A lone tryptophan on a strand marked the edge of an otherwise helical binding site on the target, a stability determinant from Pseudomonadota. A 67-residue minibinder faced this site with its first and fourth helices.

Target sequence: MQIIWRQRARMSLAKIIRYISNEDPKAAQAILERLQSAILPVADHPYLYRPGRVPGTRELVAHPNYVLVYRVTLERIEVVNVIHARQEYPSF

Starting binder sequence: SLKEIRGQILVELADILMPKDPKARKTFIKLIKNGKFEEAKKYVEKKHPEQKDDVKIFVAFLKRVMQ

Co-folded model of the target and the binder:
Amino acid sequence: MQIIWRQRARMSLAKIIRYISNEDPKAAQAILERLQSAILPVADHPYLYRPGRVPGTRELVAHPNYVLVYRVTLERIEVVNVIHARQEYPSF
Amino acid sequence: SLKEIRGQILVELADILMPKDPKARKTFIKLIKNGKFEEAKKYVEKKHPEQKDDVKIFVAFLKRVMQ
């Protein structure tokens, strides 16, 4: 199953990268790689993670600070948002 | 078809840098995809001097993830 990142999710991720990269571009690379790797199993197991807070979505805790919100369509997995988990760090 | 998140992040970072200059965004994206990171930085510094600090940060990140 193909995975796509919708515009809202891409913009959320870019803002996270901008924020972390201001202090440490290597840490920003590690976060990108971790989030990207975390969604890969969903391509083979679309319903692996629990239903999300928004109807029609599912939530994957990909990092202690970040949750991937995704949908399963007939054709593909759509990452629709990246949200901050419980802990907030405006700077790292 | 593959939707590589790294290429998609490049587009979004270019949009953050230059939201009102689509020609400059295209040029920046092309330079980065061709591995011309310093040239991409210098291009944006010339076209949009106010972005000097942000473009330095973004190019350092992109240099790490686009190789």

All structures and binding outcomes were computational estimates, and none was measured. Each candidate was built on, and compared with, the best design so far, called the baseline. Changes always refer to binder residues.

## Candidate 1

Asp54Glu/Ile57Gly, both in helix 4, made binding far more likely by the model, and both were kept. The longer Glu54 preserved the salt bridge to target Arg18 and also packed against it. Gly57 gave up the isoleucine's packing on target Ser21 and Asn22, while binder Leu13 and Ile16 reached target Ile17 and Lys15, respectively. Removing bulk may have let the helices settle closer, but neither change was tested alone.

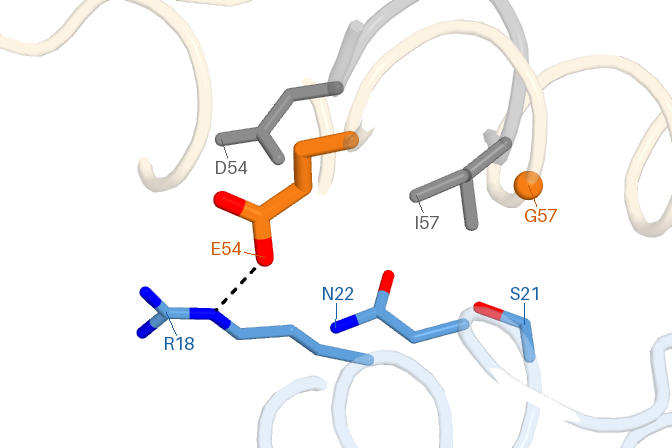
Asp54Glu/Ile57Gly is shown with old side chains in gray, new ones in orange, and target Arg18, Ser21 and Asn22 in blue. Here and below, any dashes link polar atoms that lie close in one sampled model; the text counts only contacts that most of the models share.

## Candidate 2

With Ile5Leu in helix 1, the design was predicted more likely to bind and became the baseline. Leu5 retained contact with target Trp5 and Gln36 and added target Leu13 and Leu32, and binder Leu2 also reached Leu32. Branching farther from the backbone probably suited this hydrophobic patch.

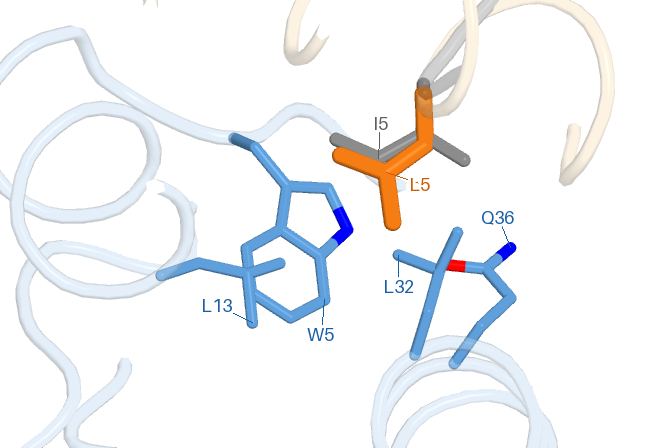
Ile5Leu is shown with target Trp5, Leu13, Leu32 and Gln36.

## Candidate 3

Leu2Thr/Val65Leu lowered the modelled likelihood of binding and was dropped. In helix 1, Thr2 still touched target Gln36, but both it and binder Leu5 lost target Leu32, and binder Ile9 lost target Arg10. In helix 4, position 65 shifted from target Gln29 to Leu32. The cost could not be assigned to either change.

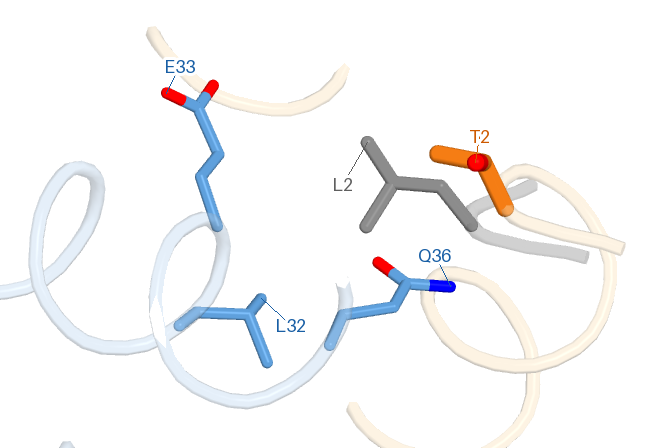
Leu2Thr appears beside target Leu32, Glu33 and Gln36.

## Candidate 4

The model rated Ser1Glu/Glu12Asp far less likely to bind, so the baseline stood. Asp12 in helix 1 kept the salt bridge to target Arg10 but lost the glutamate's packing against Arg10 and Met11. The terminal Glu1 gained a hydrogen bond to the backbone of target Ile3. Charge alone may have been insufficient at position 12, although Glu1 could also have contributed.

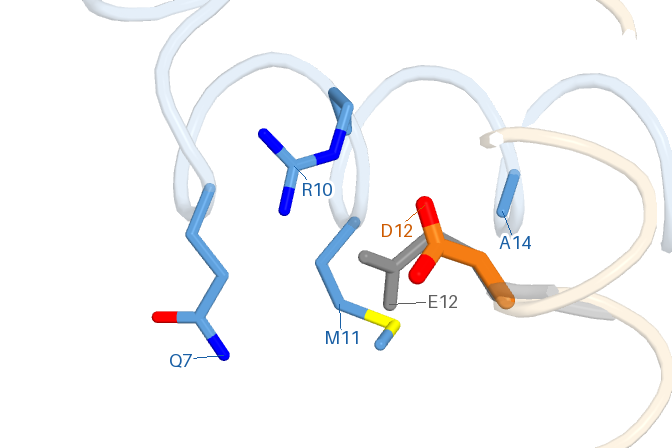
Glu12Asp is drawn with target Gln7, Arg10, Met11 and Ala14.

## Candidate 5

Leu5Gln/Glu12Ala was less likely to bind, by the model, and was set aside. Gln5 traded packing on target Trp5, Leu13, Leu32 and Gln36 for a hydrogen bond to Gln36. Ala12 lost the salt bridge and only grazed target Arg10, Met11 and Ala14. Either a polar group at the hydrophobic patch or removal of the acid could have been responsible.

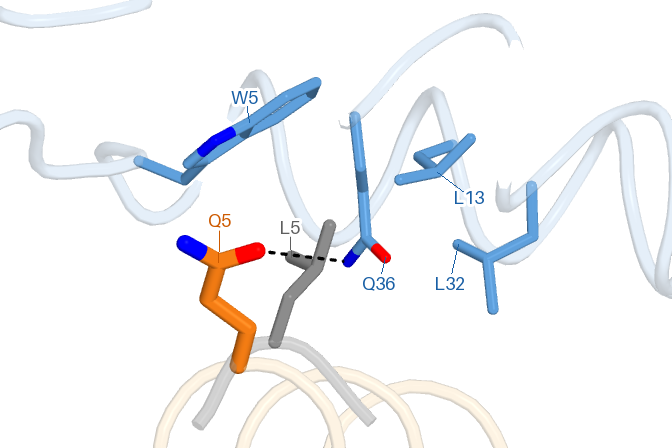
Leu5Gln is shown among target Trp5, Leu13, Leu32 and Gln36.

## Candidate 6

Arg64Glu, in helix 4, made predicted binding less likely and was not kept. Glu64 still lay against target Pro25 and Lys26, and its hydrogen bond to target Gln29 now involved backbone. An acid near lysine might have seemed favorable, but binder Leu2 and Phe61 lost target Leu32, and binder Ile16 lost target Lys15. The penalty may therefore have been indirect.

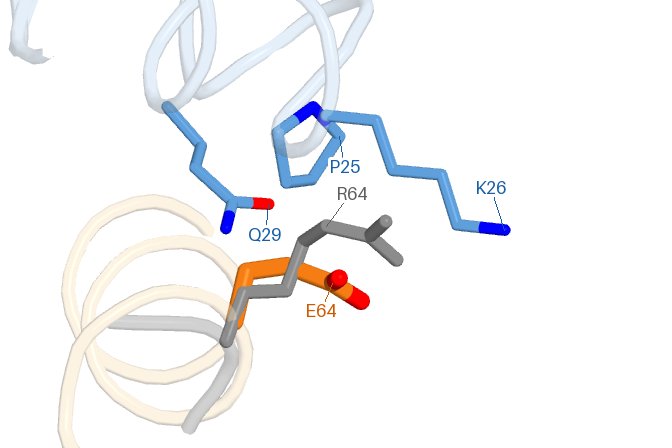
Arg64Glu appears with target Pro25, Lys26 and Gln29.

## Candidate 7

Leu2Ser/Phe58Ile raised the computed likelihood of binding and gave the next baseline. Ser2 replaced packing on target Leu32 and Gln36 with a hydrogen bond to Gln36. In helix 4, Ile58 rested on target Arg18 as phenylalanine had, and binder Glu54 gained a hydrogen bond to target Asn22. These polar contacts may have outweighed binder Leu5's loss of target Leu13 and Leu32, though the changes were not separated.

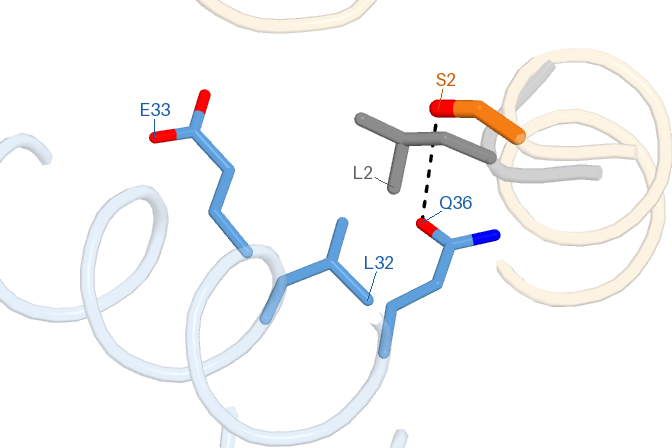
Leu2Ser is drawn beside target Leu32, Glu33 and Gln36.

## Candidate 8

Ile9Phe in helix 1 left the design far less likely to bind in the model and was discarded. Isoleucine had touched target Arg10 and Leu13, whereas the ring lay on target Leu13, Ala14 and Ile17. Binder Leu13 lost its own contact with Ile17, suggesting that the ring crowded an already occupied space.

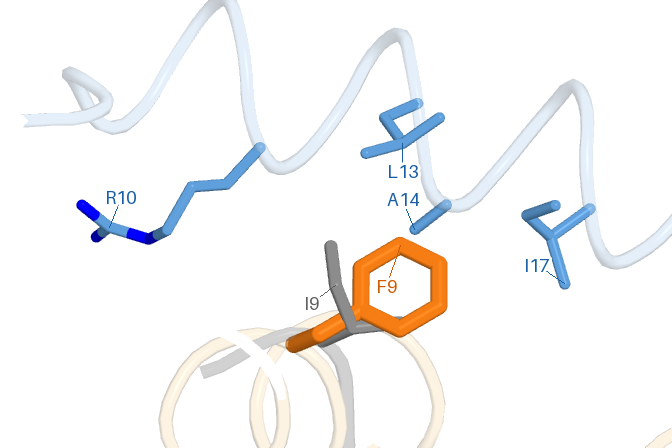
Ile9Phe is shown with target Arg10, Leu13, Ala14 and Ile17.

## Candidate 9

After Gln8Asp in helix 1, predicted binding was about as likely as before, and the baseline was retained. Asp8 kept the packing on target Arg10 and added a salt bridge. That arginine already paired with binder Glu12, so a second acid perhaps had little to add.

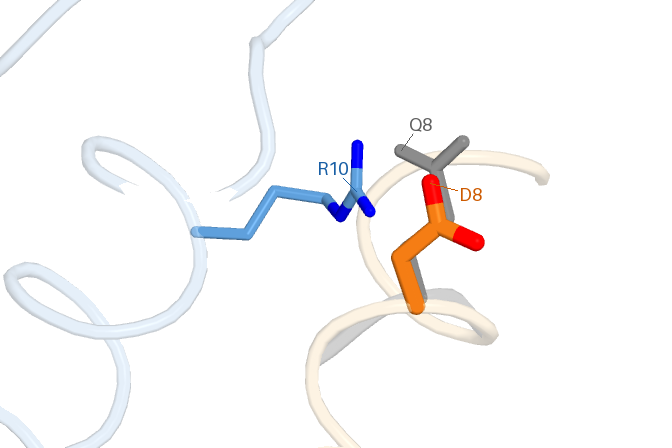
Gln8Asp appears next to target Arg10.

## Candidate 10

Ile9Met/Glu54Phe was computed to be far less likely to bind and was rejected. The binder adopted a different pose, with Met9 on target Arg10 and Met11 rather than Arg10 and Leu13. Phe54 lay against target Ile17, Ser21, Ala28 and Gln29, without the glutamate's links to target Arg18 and Asn22. Losing that polar anchor plausibly allowed the shift, although Met9 may have played a part.

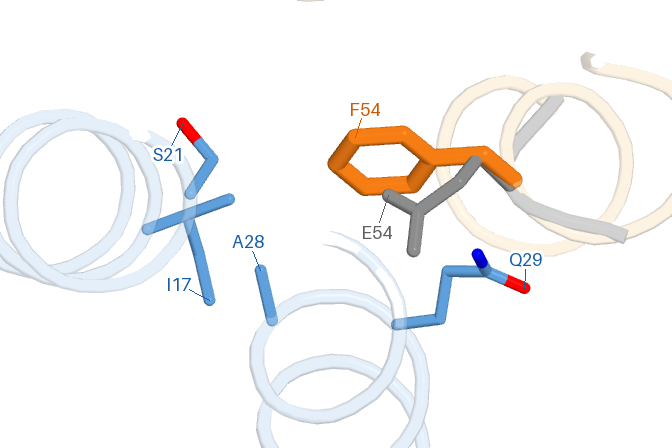
Glu54Phe is shown with target Ile17, Ser21, Ala28 and Gln29, the old binder overlaid on the new pose.

## Candidate 11

Arg6Tyr made little difference to the modelled likelihood of binding and was not adopted. This helix 1 position exchanged a salt bridge with target Glu33 for packing on target Leu32, apparently an even trade.

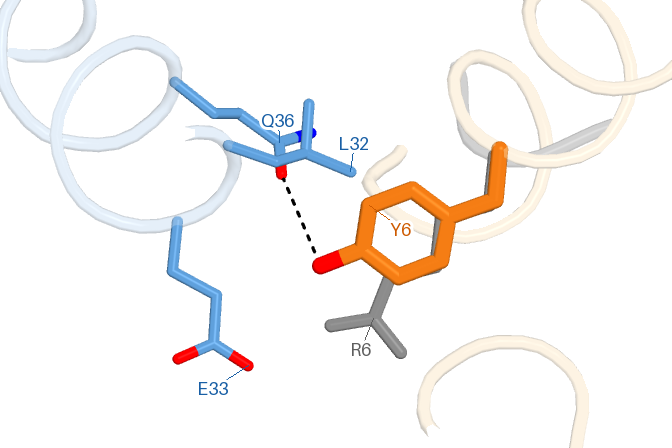
Arg6Tyr is drawn with target Leu32, Glu33 and Gln36.

## Candidate 12

By the model, Arg64Lys was about as likely to bind as the baseline, which stayed in place. Lys64 kept the positive charge and the packing on target Pro25 and Lys26. It lost the hydrogen bond to target Gln29, which thus seemed dispensable.

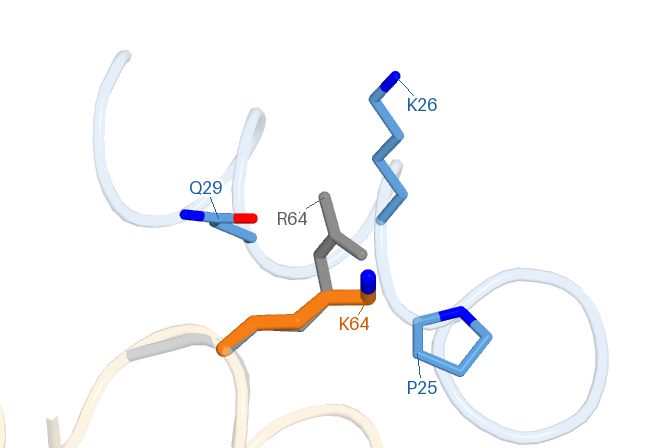
Arg64Lys appears beside target Pro25, Lys26 and Gln29.

## Candidate 13

Predicted binding became far less likely with Glu12Trp/Ala60Leu, and neither change was kept. Trp12 touched target Gln7 and Met11 but lost the hydrogen bond to Gln7 and its hold on target Arg10. Leu60 in helix 4 met target Pro25 as alanine had, while binder Ile16 lost target Met11 and binder Glu54 lost target Asn22. Removal of Glu12 was a plausible cause, though added bulk at position 60 could not be excluded.

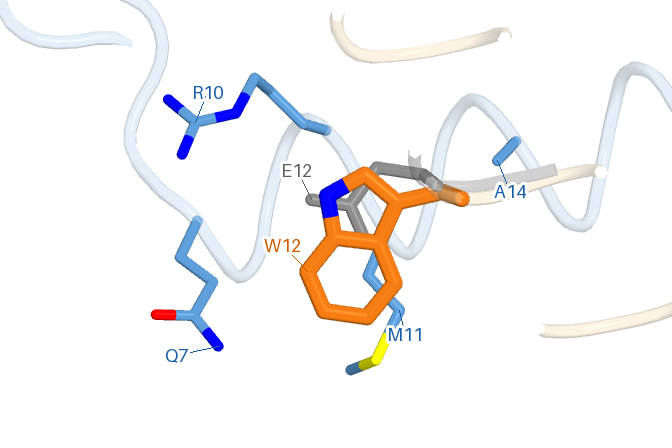
Glu12Trp is shown with target Gln7, Arg10, Met11 and Ala14.

## Candidate 14

Asp53Leu/Arg64Phe, both in helix 4, left the computed likelihood of binding essentially unchanged and was not carried forward. Asp53 had only brushed target Asn22, and Leu53 made no consistent contact. Phe64 lay on target Pro25, Lys26 and Gln29, giving up a hydrogen bond but also removing a like charge near Lys26.

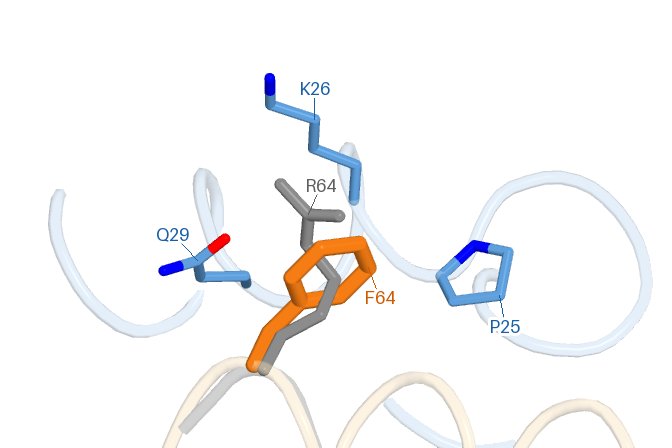
Arg64Phe is drawn against target Pro25, Lys26 and Gln29.

## Candidate 15

Leu13Lys/Ile16Lys in helix 1 was far less likely to bind, by the model, and was dropped. Binder Leu13 had covered target Ala14 and Ile17, and binder Ile16 had covered target Met11, Ala14 and Lys15. The candidate could not be placed reliably, so its contacts were unknown. The lysines probably suited neither this nonpolar surface nor the nearby positive charges of target Lys15 and Arg18.

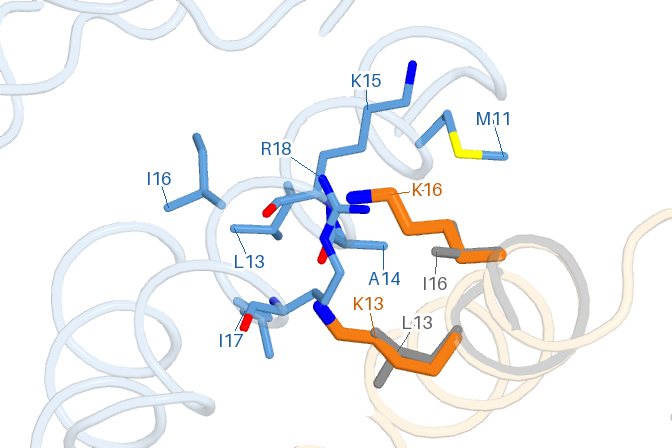
Leu13Lys/Ile16Lys is overlaid on the earlier design's pose, with target Met11, Leu13, Ala14, Lys15, Ile16, Ile17 and Arg18.

## Candidate 16

With Arg6Lys/Arg64Met, the model found binding neither clearly more nor less likely, and the baseline held. Lys6 lost the salt bridge to target Glu33 and only skimmed target Leu32 and Gln36. Met64 packed against target Pro25, Lys26 and Gln29 without the former hydrogen bond. Neither arginine appeared essential.

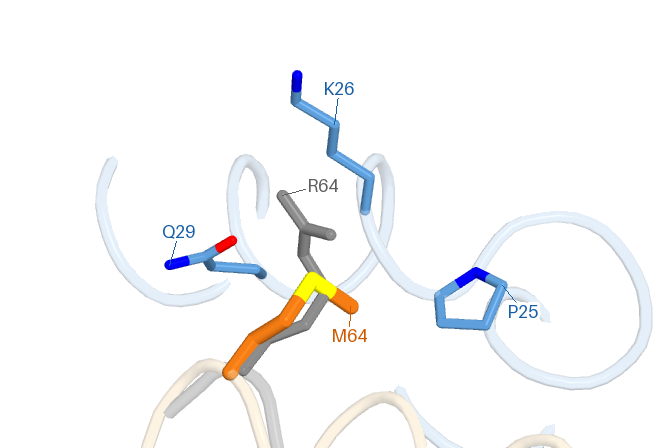
Arg64Met appears with target Pro25, Lys26 and Gln29.

## The resulting design

Candidate 7 ranked best overall, carrying Leu2Ser/Ile5Leu/Asp54Glu/Ile57Gly/Phe58Ile. Its interface was confidently predicted, and by the model it was far more likely to bind than the start.

Final binder sequence: SSKELRGQILVELADILMPKDPKARKTFIKLIKNGKFEEAKKYVEKKHPEQKDEVKGIVAFLKRVMQ

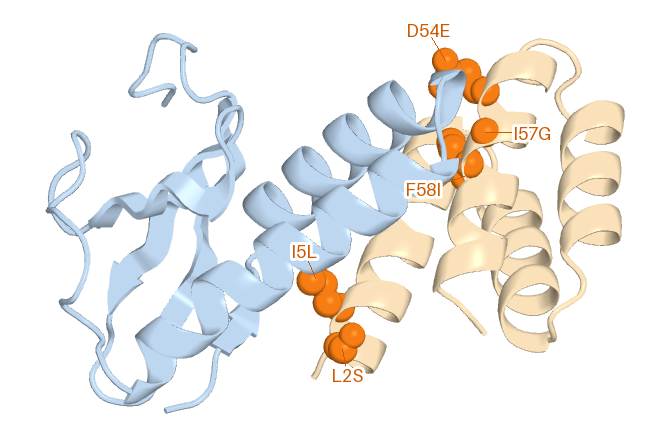
The whole final complex is shown with the target in pale blue, the binder in pale orange, and side chains that differ from the start as orange spheres.

## What the predictions favored

The predictions favored an aliphatic face on binder helix 1: Leu5 against target Trp5 and Gln36, Ile9 against target Arg10 and Leu13, and binder Leu13 and Ile16 around target Ala14. On helix 4, Phe61 covered target Ile17, Ala28, Gln29 and Leu32, but was never varied. Two binder glutamates combined charge pairing with packing, Glu12 at target Arg10 and Glu54 at target Arg18. Binder Ser2, Glu54, Gly57 and Ile58 all arrived through paired changes, so only Leu5 was an isolated gain.

The changes to avoid, by the model, were an aromatic ring at binder position 9, lysines at 13 and 16 together, and glutamate at 64. Candidates that replaced Glu12 or Glu54, or made position 5 polar, also fared worse, always alongside a second change. Binder positions 6 and 8 tolerated the replacements tried, and 64 accepted basic or hydrophobic side chains. Overall, the predictions favored closely fitting nonpolar side chains flanked by acids long enough to both pair with and lie against the target's arginines.